# Fitting an antibody to the acids and aromatics of a cupin domain protein

How do you bind a surface where charges and greasy side chains sit side by side? On this Nif11 domain/cupin domain protein from Peptoniphilaceae, the site combines acidic loops, exposed aromatic rings, and strands carrying both glutamate and arginine. A side chain that suits one neighbor can easily repel the next.

Target: MDKLYNIFKNIRFSSEDEIEEKIYEDDGIKVIRTMSLDQVTGFYDQDELEIVFLLKGKAQIEYEDGRRLDLGEGDSLVIRPHEIHRVSWQEEAVWLCIFRK

Starting antibody Fv: VH: EVQLQESGPSLVKPSQTLSLTCSVTGDSVTNFDLSWIRKFPGNKLEYMGYILYRGKTKYHPSLKSRISITRDTSKNQHYLQLSSVTTEDTATYYCANFTLSYWGEGTLVTVSA VL: DIVLTQSPATLSVTPGDSVSLSCRASQSVRRYLHWYQQKSHESPRLLIKYANRLESGIPSRFSGSGSGTDFTLSINSVETEDFGMYFCQQSLSLLYTFGGGTKLEIK

The predicted pose of the binder on its target:
Amino acid sequence: MDKLYNIFKNIRFSSEDEIEEKIYEDDGIKVIRTMSLDQVTGFYDQDELEIVFLLKGKAQIEYEDGRRLDLGEGDSLVIRPHEIHRVSWQEEAVWLCIFRK
Amino acid sequence: EVQLQESGPSLVKPSQTLSLTCSVTGDSVTNFDLSWIRKFPGNKLEYMGYILYRGKTKYHPSLKSRISITRDTSKNQHYLQLSSVTTEDTATYYCANFTLSYWGEGTLVTVSA
Amino acid sequence: DIVLTQSPATLSVTPGDSVSLSCRASQSVRRYLHWYQQKSHESPRLLIKYANRLESGIPSRFSGSGSGTDFTLSINSVETEDFGMYFCQQSLSLLYTFGGGTKLEIK
């Protein structure tokens, strides 16, 4: 656990699925890197609070009421529990996602 | 209020290309993600694929070599093409929004010699 | 693909009966399970989203429960307009998949 993790190294994309790597997890928090070529997601309703950072690429979050929020590199967003949302499009996106359990 | 209406021929011969139109009113196809779904005889539903409002598509793997979903922004229409049809492609075809909360009326297409 | 298995295939009831329809997923879909009604000559109609959230305009006699792999649609006191097909659909994974349906018919 003492090794440095560099979120910009070994970036890779798959045309089939998003690539997800766990950086850290315990009983209270999960931290992952997600690398997405162009995938969209369905709408999610999650119990966890999520903080997302878009570190590379471009993306859009869409809420259940149809509101769309464009994200560029360096943007961060708090997604509150049960706030229904999806990634409606993205382009070679590298995400840091932090979940509070 | 978004309205969706499927149209196209009700009879297609085997080996031909099935071509359907989904006409959209109440919103622009450039703002609206669209799904194609079909219901077979016997009430089995299959999600065929989608086209996003930016134009990107994704198709069911079993249809990938035969299916095309496109759009015409000037006519505000989406299109479904399914090539090399067989009698197993006989179904009622629906267009719907991305979350499947709103569906067109559906159109029955029979594939028969 | 995530397979959804609905049971029973057919359910014959008298108006006023209370019934439950089952949908079982081949792997966890968490709460990303939705229920539709389709009457003869109509398009599918969304009833319940995210396992237990009633869609606007749907009568309160409909309710949903479950999470993970086992889900139930309940109809308290079936009315004559409730007869038809009922489908479950998962939205955890794109592309979506549907259950095989349950036909609710008059006894």
């Amino acid at each position: 656990m003492d090794k440095l993790y560099n979120i910009f190294k070994n970036i890779r994309f798959s045309s089939e699925d998003e690539i997800e790597e766990k950086i850290y997890e315990d009983d209270g928090i999960k931290v992952i890197r997600t690398m997405s070529l162009d995938q969209v997601t369905g709408f999610y309703d999650q119990d966890e609070l999520e903080i997302v950072f878009l570190l590379k690429g471009k993306a859009q979050i869409e809420y259940e009421d149809g509101r769309r929020l464009d994200l560029g590199e360096g943007d961060s967003l708090v997604i509150r529990p049960h706030e229904i949302h999806r990634v409606s499009w993205q382009e070679e996106a590298v995400w840091l996602c932090i979940f509070r359990k | 209020e978004v309205q969706l209406q499927e149209s196209g021929p009700s009879l297609v011969k085997p080996s031909q290309t099935l071509s359907l139109t989904c006409s959209v009113t109440g919103d622009s196809v450039t703002n609206f993600d669209l799904s194609w779904i079909r219901k077979f005889p016997g009430n089995k539903l299959e999600y065929m694929g989608y086209i996003l409002y930016r134009g990107k598509t994704k198709y069911h793997p079993s249809l990938k070599s035969r299916i095309s979903i496109t759009r015409d922004t000037s006519k505000n229409q989406h299109y479904l093409q399914l090539s090399s049809v067989t009698t197993e492609d006989t179904a009622t075809y629906y267009c719907a929004n991305f979350t499947l909360s709103y569906w067109g009326e559906g159109t029955l297409v029979t594939v028969s010699a | 693909d995530i397979v959804l298995t609905q049971s029973p295939a057919t359910l014959s009831v008298t108006p006023g009966d209370s019934v439950s329809l089952s949908c079982r997923a081949s792997q966890s879909v968490r709460r990303y399970l939705h229920w539709y009604q389709q009457k003869s000559h109509e398009s599918p109609r969304l009833l319940i989203k995210y396992a237990n959230r009633l869609e606007s305009g749907i009568p309160s006699r409909f309710s949903g429960s479950g999470s993970g792999t086992d889900f139930t649609l309940s109809i308290n006191s079936v009315e004559t307009e409730d007869f038809g097909m009922y489908f479950c659909q998962q939205s955890l994974s794109l592309l979506y998949t549907f259950g095989g349906g349950t036909k609710l018919e008059i006894k």

Every structure and outcome here comes from computational prediction and may not reflect real binding. Antibody residues are marked HC (heavy chain) or LC (light chain), and unmarked residues belong to the target. Numbering runs sequentially along each chain, without an antibody numbering scheme. Each design is built on, and compared with, the best so far: the incumbent.

## The heavy-chain loops and their light-chain neighbors

According to the prediction, HC Phe98→Ala + LC Leu94→Gln binds far worse than the starting antibody. HC Phe98, in CDR-H3, normally rests against Arg86, while LC Leu94, in CDR-L3, covers Val40 and Thr41. The new design has no reliable placement on the target. Removing a ring and making a greasy contact polar could each be costly, and we cannot separate the effects.

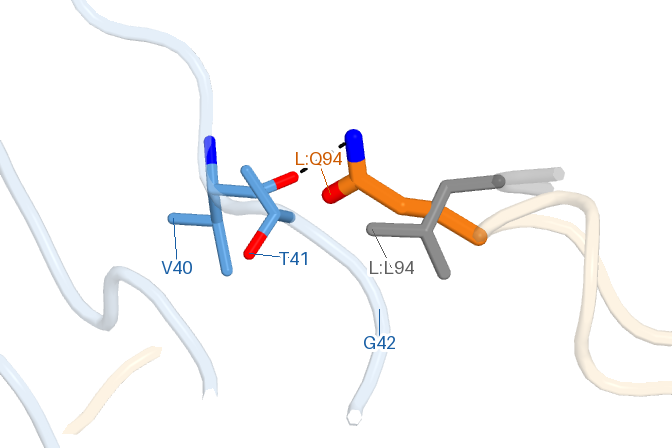
LC Leu94→Gln beside Val40, Thr41 and Gly42, with the old side chain in gray, the new one in orange and target residues in blue. These views use one predicted model apiece and draw its polar contacts as dashes; only those that persist from model to model count as bonds in the text.

Set against the incumbent, HC Tyr53→Arg + LC Leu92→Glu is predicted to be about an equivalent binder. HC Tyr53, in CDR-H2, hydrogen-bonds to Gln60 and Trp89 and leans on Arg68 and Trp89. Arginine trades this for a salt bridge to Glu62, but sits near the like charges of Arg68 and Arg86, so gains and losses may cancel. LC Leu92 only grazes Tyr44, and its replacement finds no lasting partner. The incumbent stays.

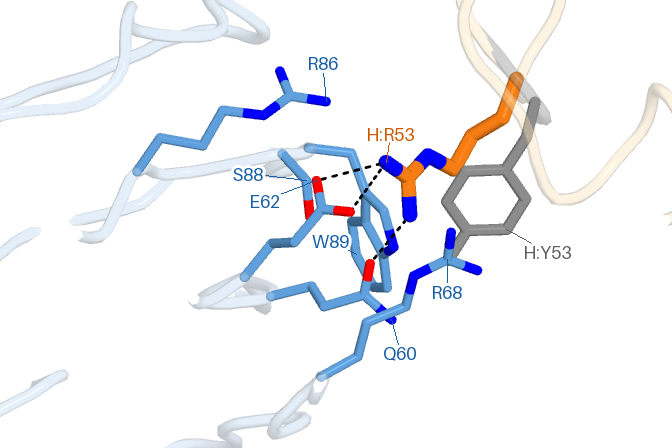
HC Tyr53→Arg among Gln60, Glu62, Arg68, Arg86, Ser88 and Trp89.

In silico, HC Thr99→Leu should lower affinity. Both side chains meet Phe43 from CDR-H3, and the design even adds contacts from HC Phe98 to that ring and from LC Tyr50 to its backbone. The contacts do not explain the loss, and the mutation is dropped.

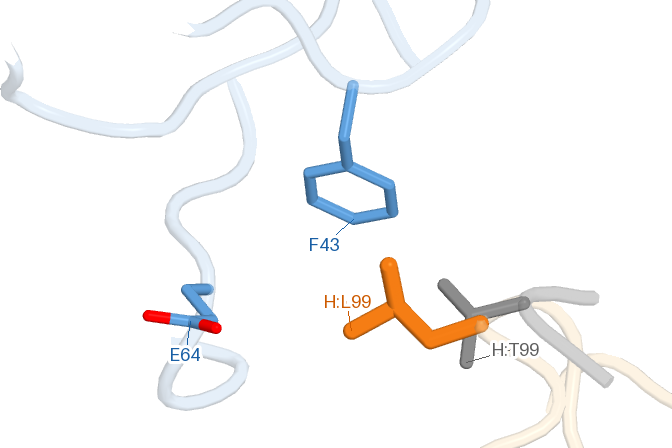
HC Thr99→Leu with Phe43 and Glu64.

For HC Arg54→Tyr, predicted binding moves upward. This CDR-H2 arginine lies against Trp89 and forms a salt bridge with Glu91. Tyrosine gives up the bridge, keeps the Trp89 contact and hydrogen-bonds to the backbone of Ser88. Nearby, HC Lys56 shifts its packing from Asp38 to Val40 and HC Tyr53 eases off Trp89, while HC Phe98 reaches Phe43. A ring with a polar tip plausibly suits this strand better than a flexible charge. This design becomes the incumbent.

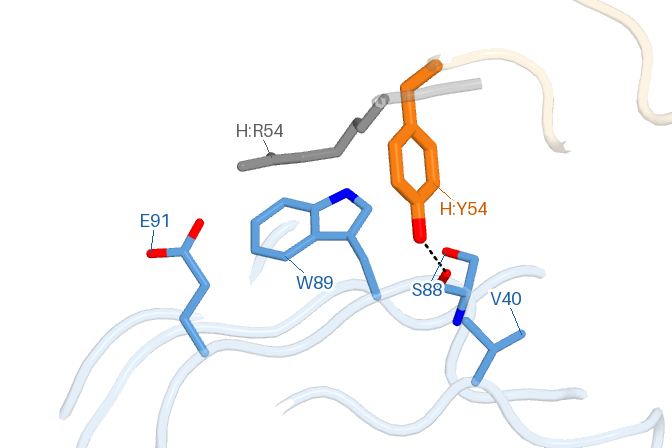
HC Arg54→Tyr near Val40, Ser88, Trp89 and Glu91.

## Around Arg86 and Arg68

The model has HC Asp33→Glu + HC Thr99→Ala binding worse than the incumbent. At HC position 33, in CDR-H1, either acid pairs with Arg86 while sitting close to the like charge of Glu62. The more visible change is at Phe43, which alanine hardly reaches and HC Phe98 no longer contacts; HC Lys56 also leaves Val40. Thinner coverage of Phe43 is a plausible cause, though neither mutation is tested alone here.

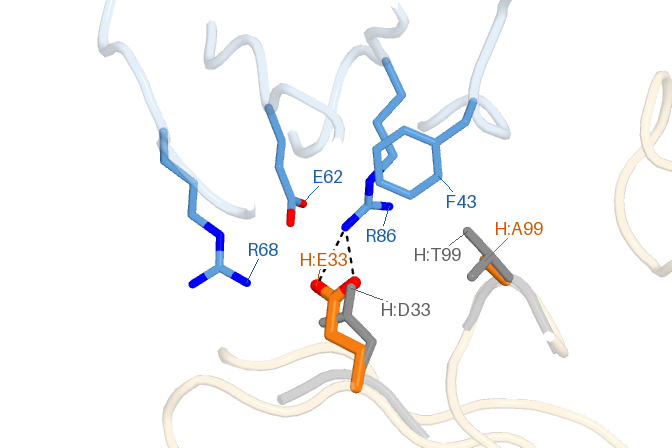
HC Asp33→Glu + HC Thr99→Ala with Phe43, Glu62, Arg68 and Arg86.

HC Asp33→Gln comes out as a far weaker binder in the prediction. A neutral amide removes the repulsion from Glu62, but also the salt bridge to Arg86. The antibody settles into a different pose, where the glutamine hydrogen-bonds to Asp45 and the His82 backbone and touches Ile84. This suggests that the charge pair helps hold the original arrangement and is worth the awkward neighbor.

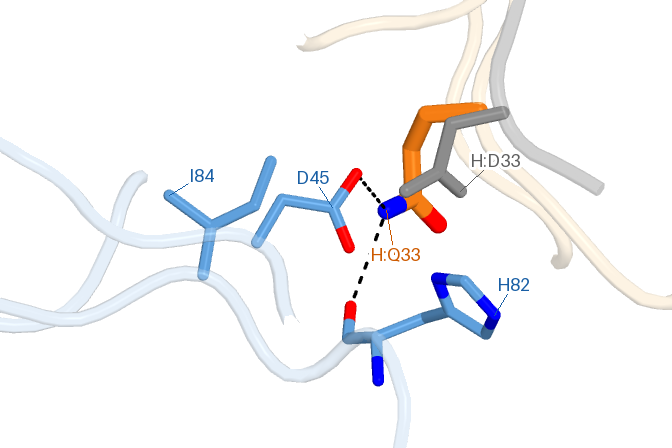
HC Asp33→Gln near Asp45, His82 and Ile84, with the old binder laid onto the new pose.

HC Tyr53→Gln + LC Arg30→Lys is expected to lower affinity sharply. In the incumbent, HC Tyr53 hydrogen-bonds to Gln60 and lies along Arg68, whereas LC Arg30, in CDR-L1, has no steady partner. The model cannot dock the mutant with confidence. Suspicion falls on the lost tyrosine, since glutamine offers neither its ring nor the salt bridge arginine made there, but the paired mutation leaves that unproven.

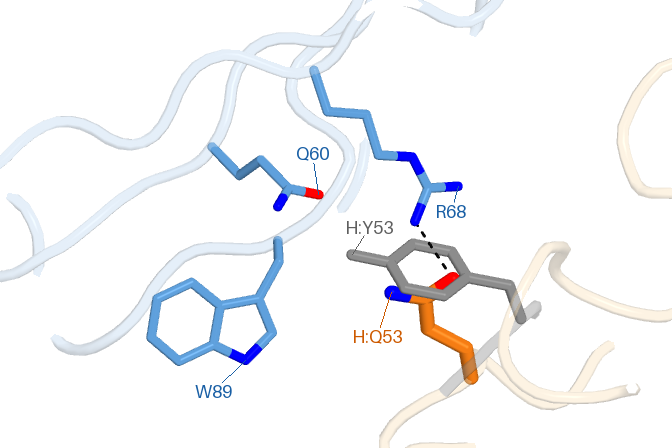
HC Tyr53→Gln with Gln60, Arg68 and Trp89.

## The loop from Val40 to Asp47

For LC Tyr32→Gln, the predicted direction is steeply upward. The CDR-L1 tyrosine rests on Tyr44 and Asp45 and hydrogen-bonds to the Asp45 backbone. Glutamine keeps that bond and the Tyr44 contact, and also bonds to the backbone of Phe43. Meanwhile LC Tyr50 gains contact with Phe43, and LC Leu94 with Val40. A slimmer side chain with both a donor and an acceptor may fit the exposed backbone better and let its neighbors settle in. The mutation is carried forward.

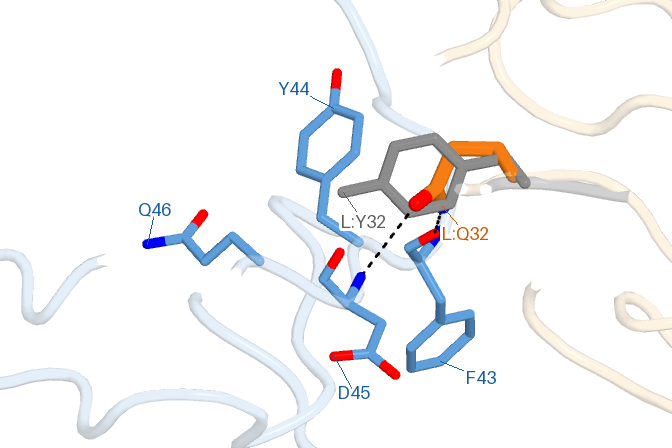
LC Tyr32→Gln alongside Phe43, Tyr44, Asp45 and Gln46.

By the prediction, LC Tyr50→Phe binds about as well as the incumbent. This CDR-L2 ring lies across Phe43, Asp45 and Ile84, and phenylalanine keeps all of them while also touching Tyr44. The hydroxyl appears dispensable, but with no clear gain the tyrosine stays.

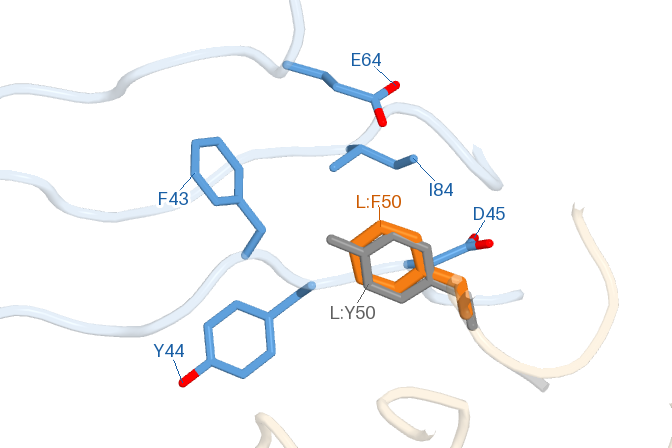
LC Tyr50→Phe among Phe43, Tyr44, Asp45, Glu64 and Ile84.

Compared with the incumbent, HC Leu52→Phe + LC Gln32→Tyr is a far weaker predicted binder. In CDR-H2, phenylalanine keeps the leucine's contact with Val40 and extends to Arg86. The restored LC tyrosine loses the Phe43 backbone bond, and the contacts that LC Tyr50 and LC Leu94 had gained disappear, as does the HC Lys56 salt bridge to Asp38. Undoing a large gain could explain much of this, so the design says little about HC Phe52 itself.

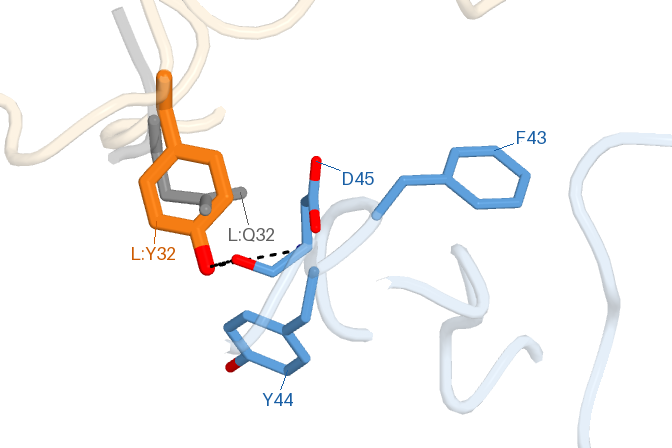
LC Gln32→Tyr with Phe43, Tyr44 and Asp45.

## CDR-H1 and the light-chain rim

HC Asp33→Glu + LC Leu92→Gly should raise affinity, according to the model. Glutamate keeps the Arg86 salt bridge and remains near Glu62, while glycine, like leucine, only brushes Tyr44. The HC Asn31 backbone bond to Arg68 is lost, as is the LC Gln32 bond to the Phe43 backbone, so that bond is apparently not essential. The contacts do not account for the gain, and neither mutation can claim it alone. Both enter the incumbent, which makes HC Thr99→Ala the likelier culprit in the earlier design containing HC Glu33.

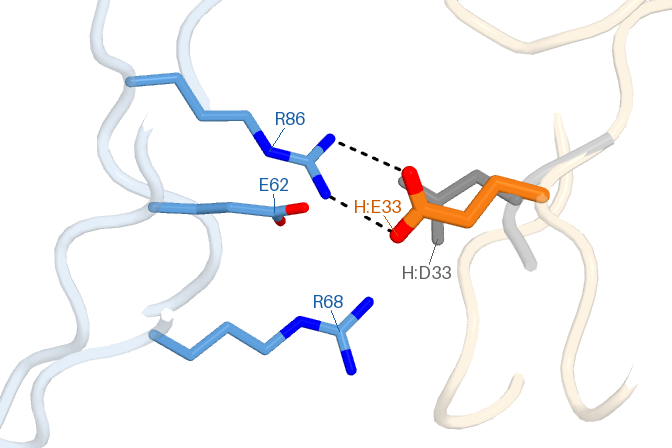
HC Asp33→Glu with Glu62, Arg68 and Arg86.

With LC Arg31→Glu + LC Gly92→Tyr, predicted binding heads downward. LC Arg31, in CDR-L1, forms a salt bridge with Asp47, and glutamate turns that attraction into a meeting of like charges. The new tyrosine lies against Tyr44 and hydrogen-bonds to it through its own backbone. The charge reversal is the more obvious liability, though it is not isolated, and neither mutation is kept.

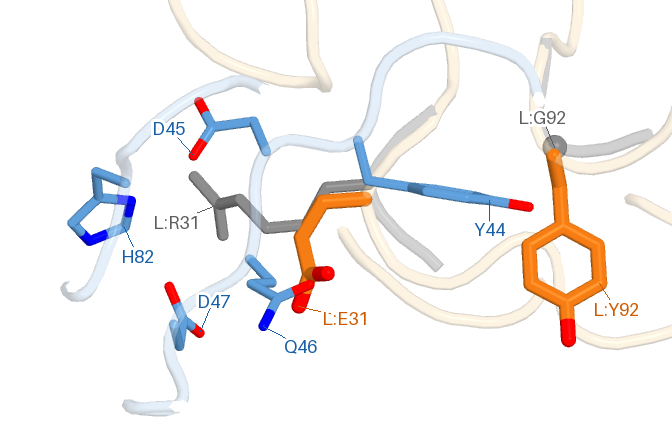
LC Arg31→Glu + LC Gly92→Tyr near Tyr44, Asp45, Gln46, Asp47 and His82.

## The aromatic contacts on both chains

The prediction has HC Tyr53→Lys + LC Gln32→Tyr binding far worse than the incumbent. HC Tyr53 had been bonded to Gln60 and Trp89 and resting on Arg68, and LC Gln32 had held Tyr44 and the Asp45 backbone. No dependable complex emerges without them. Tyrosine at LC position 32 is already known to be disfavored, so we cannot tell how much the lysine contributes.

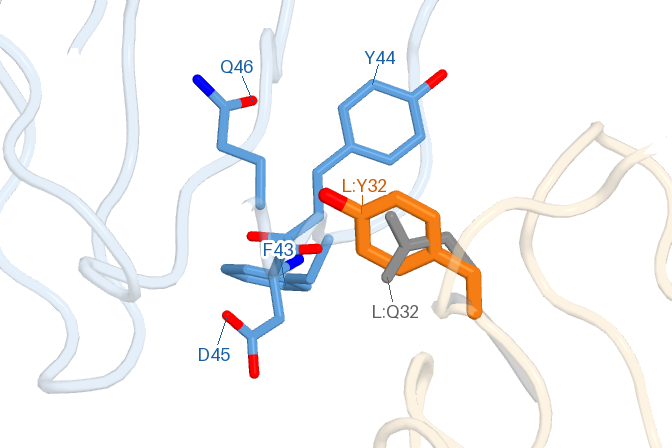
LC Gln32→Tyr with Phe43, Tyr44, Asp45 and Gln46, the variant laid onto the earlier design's pose.

Next to the incumbent, LC Arg31→Val + LC Tyr50→Leu is modelled as a much weaker binder. Valine cannot replace the salt bridge to Asp47, and leucine lacks the flat face that covers Phe43, Asp45 and Ile84. Either loss could matter, and the binding geometry is too uncertain to show new contacts.

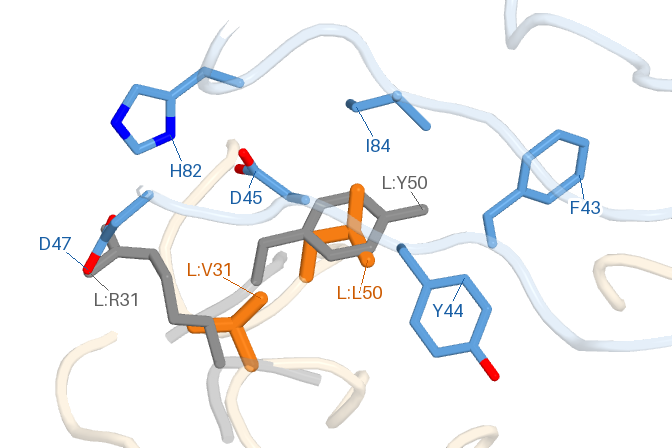
LC Tyr50→Leu + LC Arg31→Val among Phe43, Tyr44, Asp45, Asp47, His82 and Ile84.

In silico, HC Tyr54→Met + LC Leu94→Gly should cut affinity heavily. Methionine only skims Val40, Ser88 and Trp89, giving up the tyrosine's backbone bond and close packing. Glycine leaves Val40, Thr41 and Gly42 without their leucine partner, and HC Lys56 also slips off Val40. Both chains lose contact, so the blame cannot be divided, and the incumbent stands.

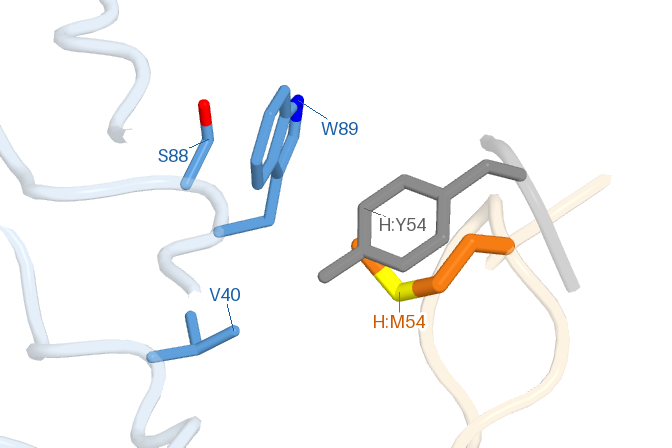
HC Tyr54→Met near Val40, Ser88 and Trp89.

## What this target wants

The best design carries HC Asp33→Glu + HC Arg54→Tyr + LC Tyr32→Gln + LC Leu92→Gly. It is predicted to bind far better than the starting antibody, with a confidently modelled interface.

Final antibody Fv: VH: EVQLQESGPSLVKPSQTLSLTCSVTGDSVTNFELSWIRKFPGNKLEYMGYILYYGKTKYHPSLKSRISITRDTSKNQHYLQLSSVTTEDTATYYCANFTLSYWGEGTLVTVSA VL: DIVLTQSPATLSVTPGDSVSLSCRASQSVRRQLHWYQQKSHESPRLLIKYANRLESGIPSRFSGSGSGTDFTLSINSVETEDFGMYFCQQSGSLLYTFGGGTKLEIK

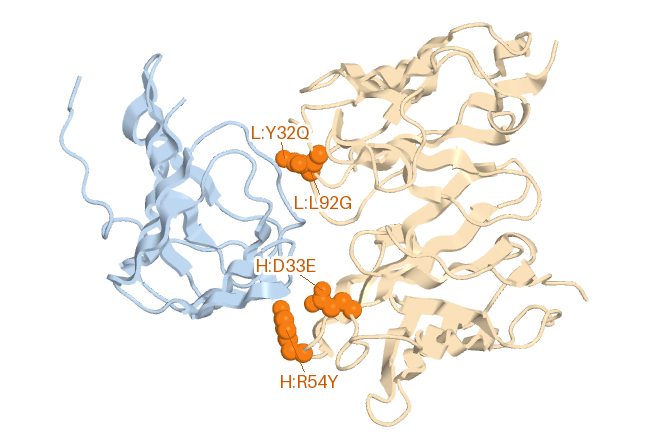
The whole final complex, with the target in pale blue, the binder in pale orange and side chains that differ from the start as orange spheres.

The predictions most clearly favor an acid at HC position 33 facing Arg86, tyrosine at HC position 54 against Ser88 and Trp89, and glutamine at LC position 32 along the backbone by Tyr44 and Asp45. Around Phe43, they favor threonine at HC position 99 and a ring, either tyrosine or phenylalanine, at LC position 50.

Paired mutations give softer support for keeping HC Tyr53 by Gln60 and Arg68, HC Phe98 over Phe43 and Arg86, LC Leu94 over Val40, and LC Arg31 opposite Asp47. The final model also meets the target's acids with HC Lys56 at Asp38, LC Lys49 at Glu64 and LC Arg53 at Asp45, though these were never varied.

The predictions argue against neutralizing HC position 33, putting leucine at HC position 99 or restoring tyrosine at LC position 32. More tentatively, they discourage placing an acid beside Asp47 or stripping away the large side chains that cover the target's hydrophobic patches.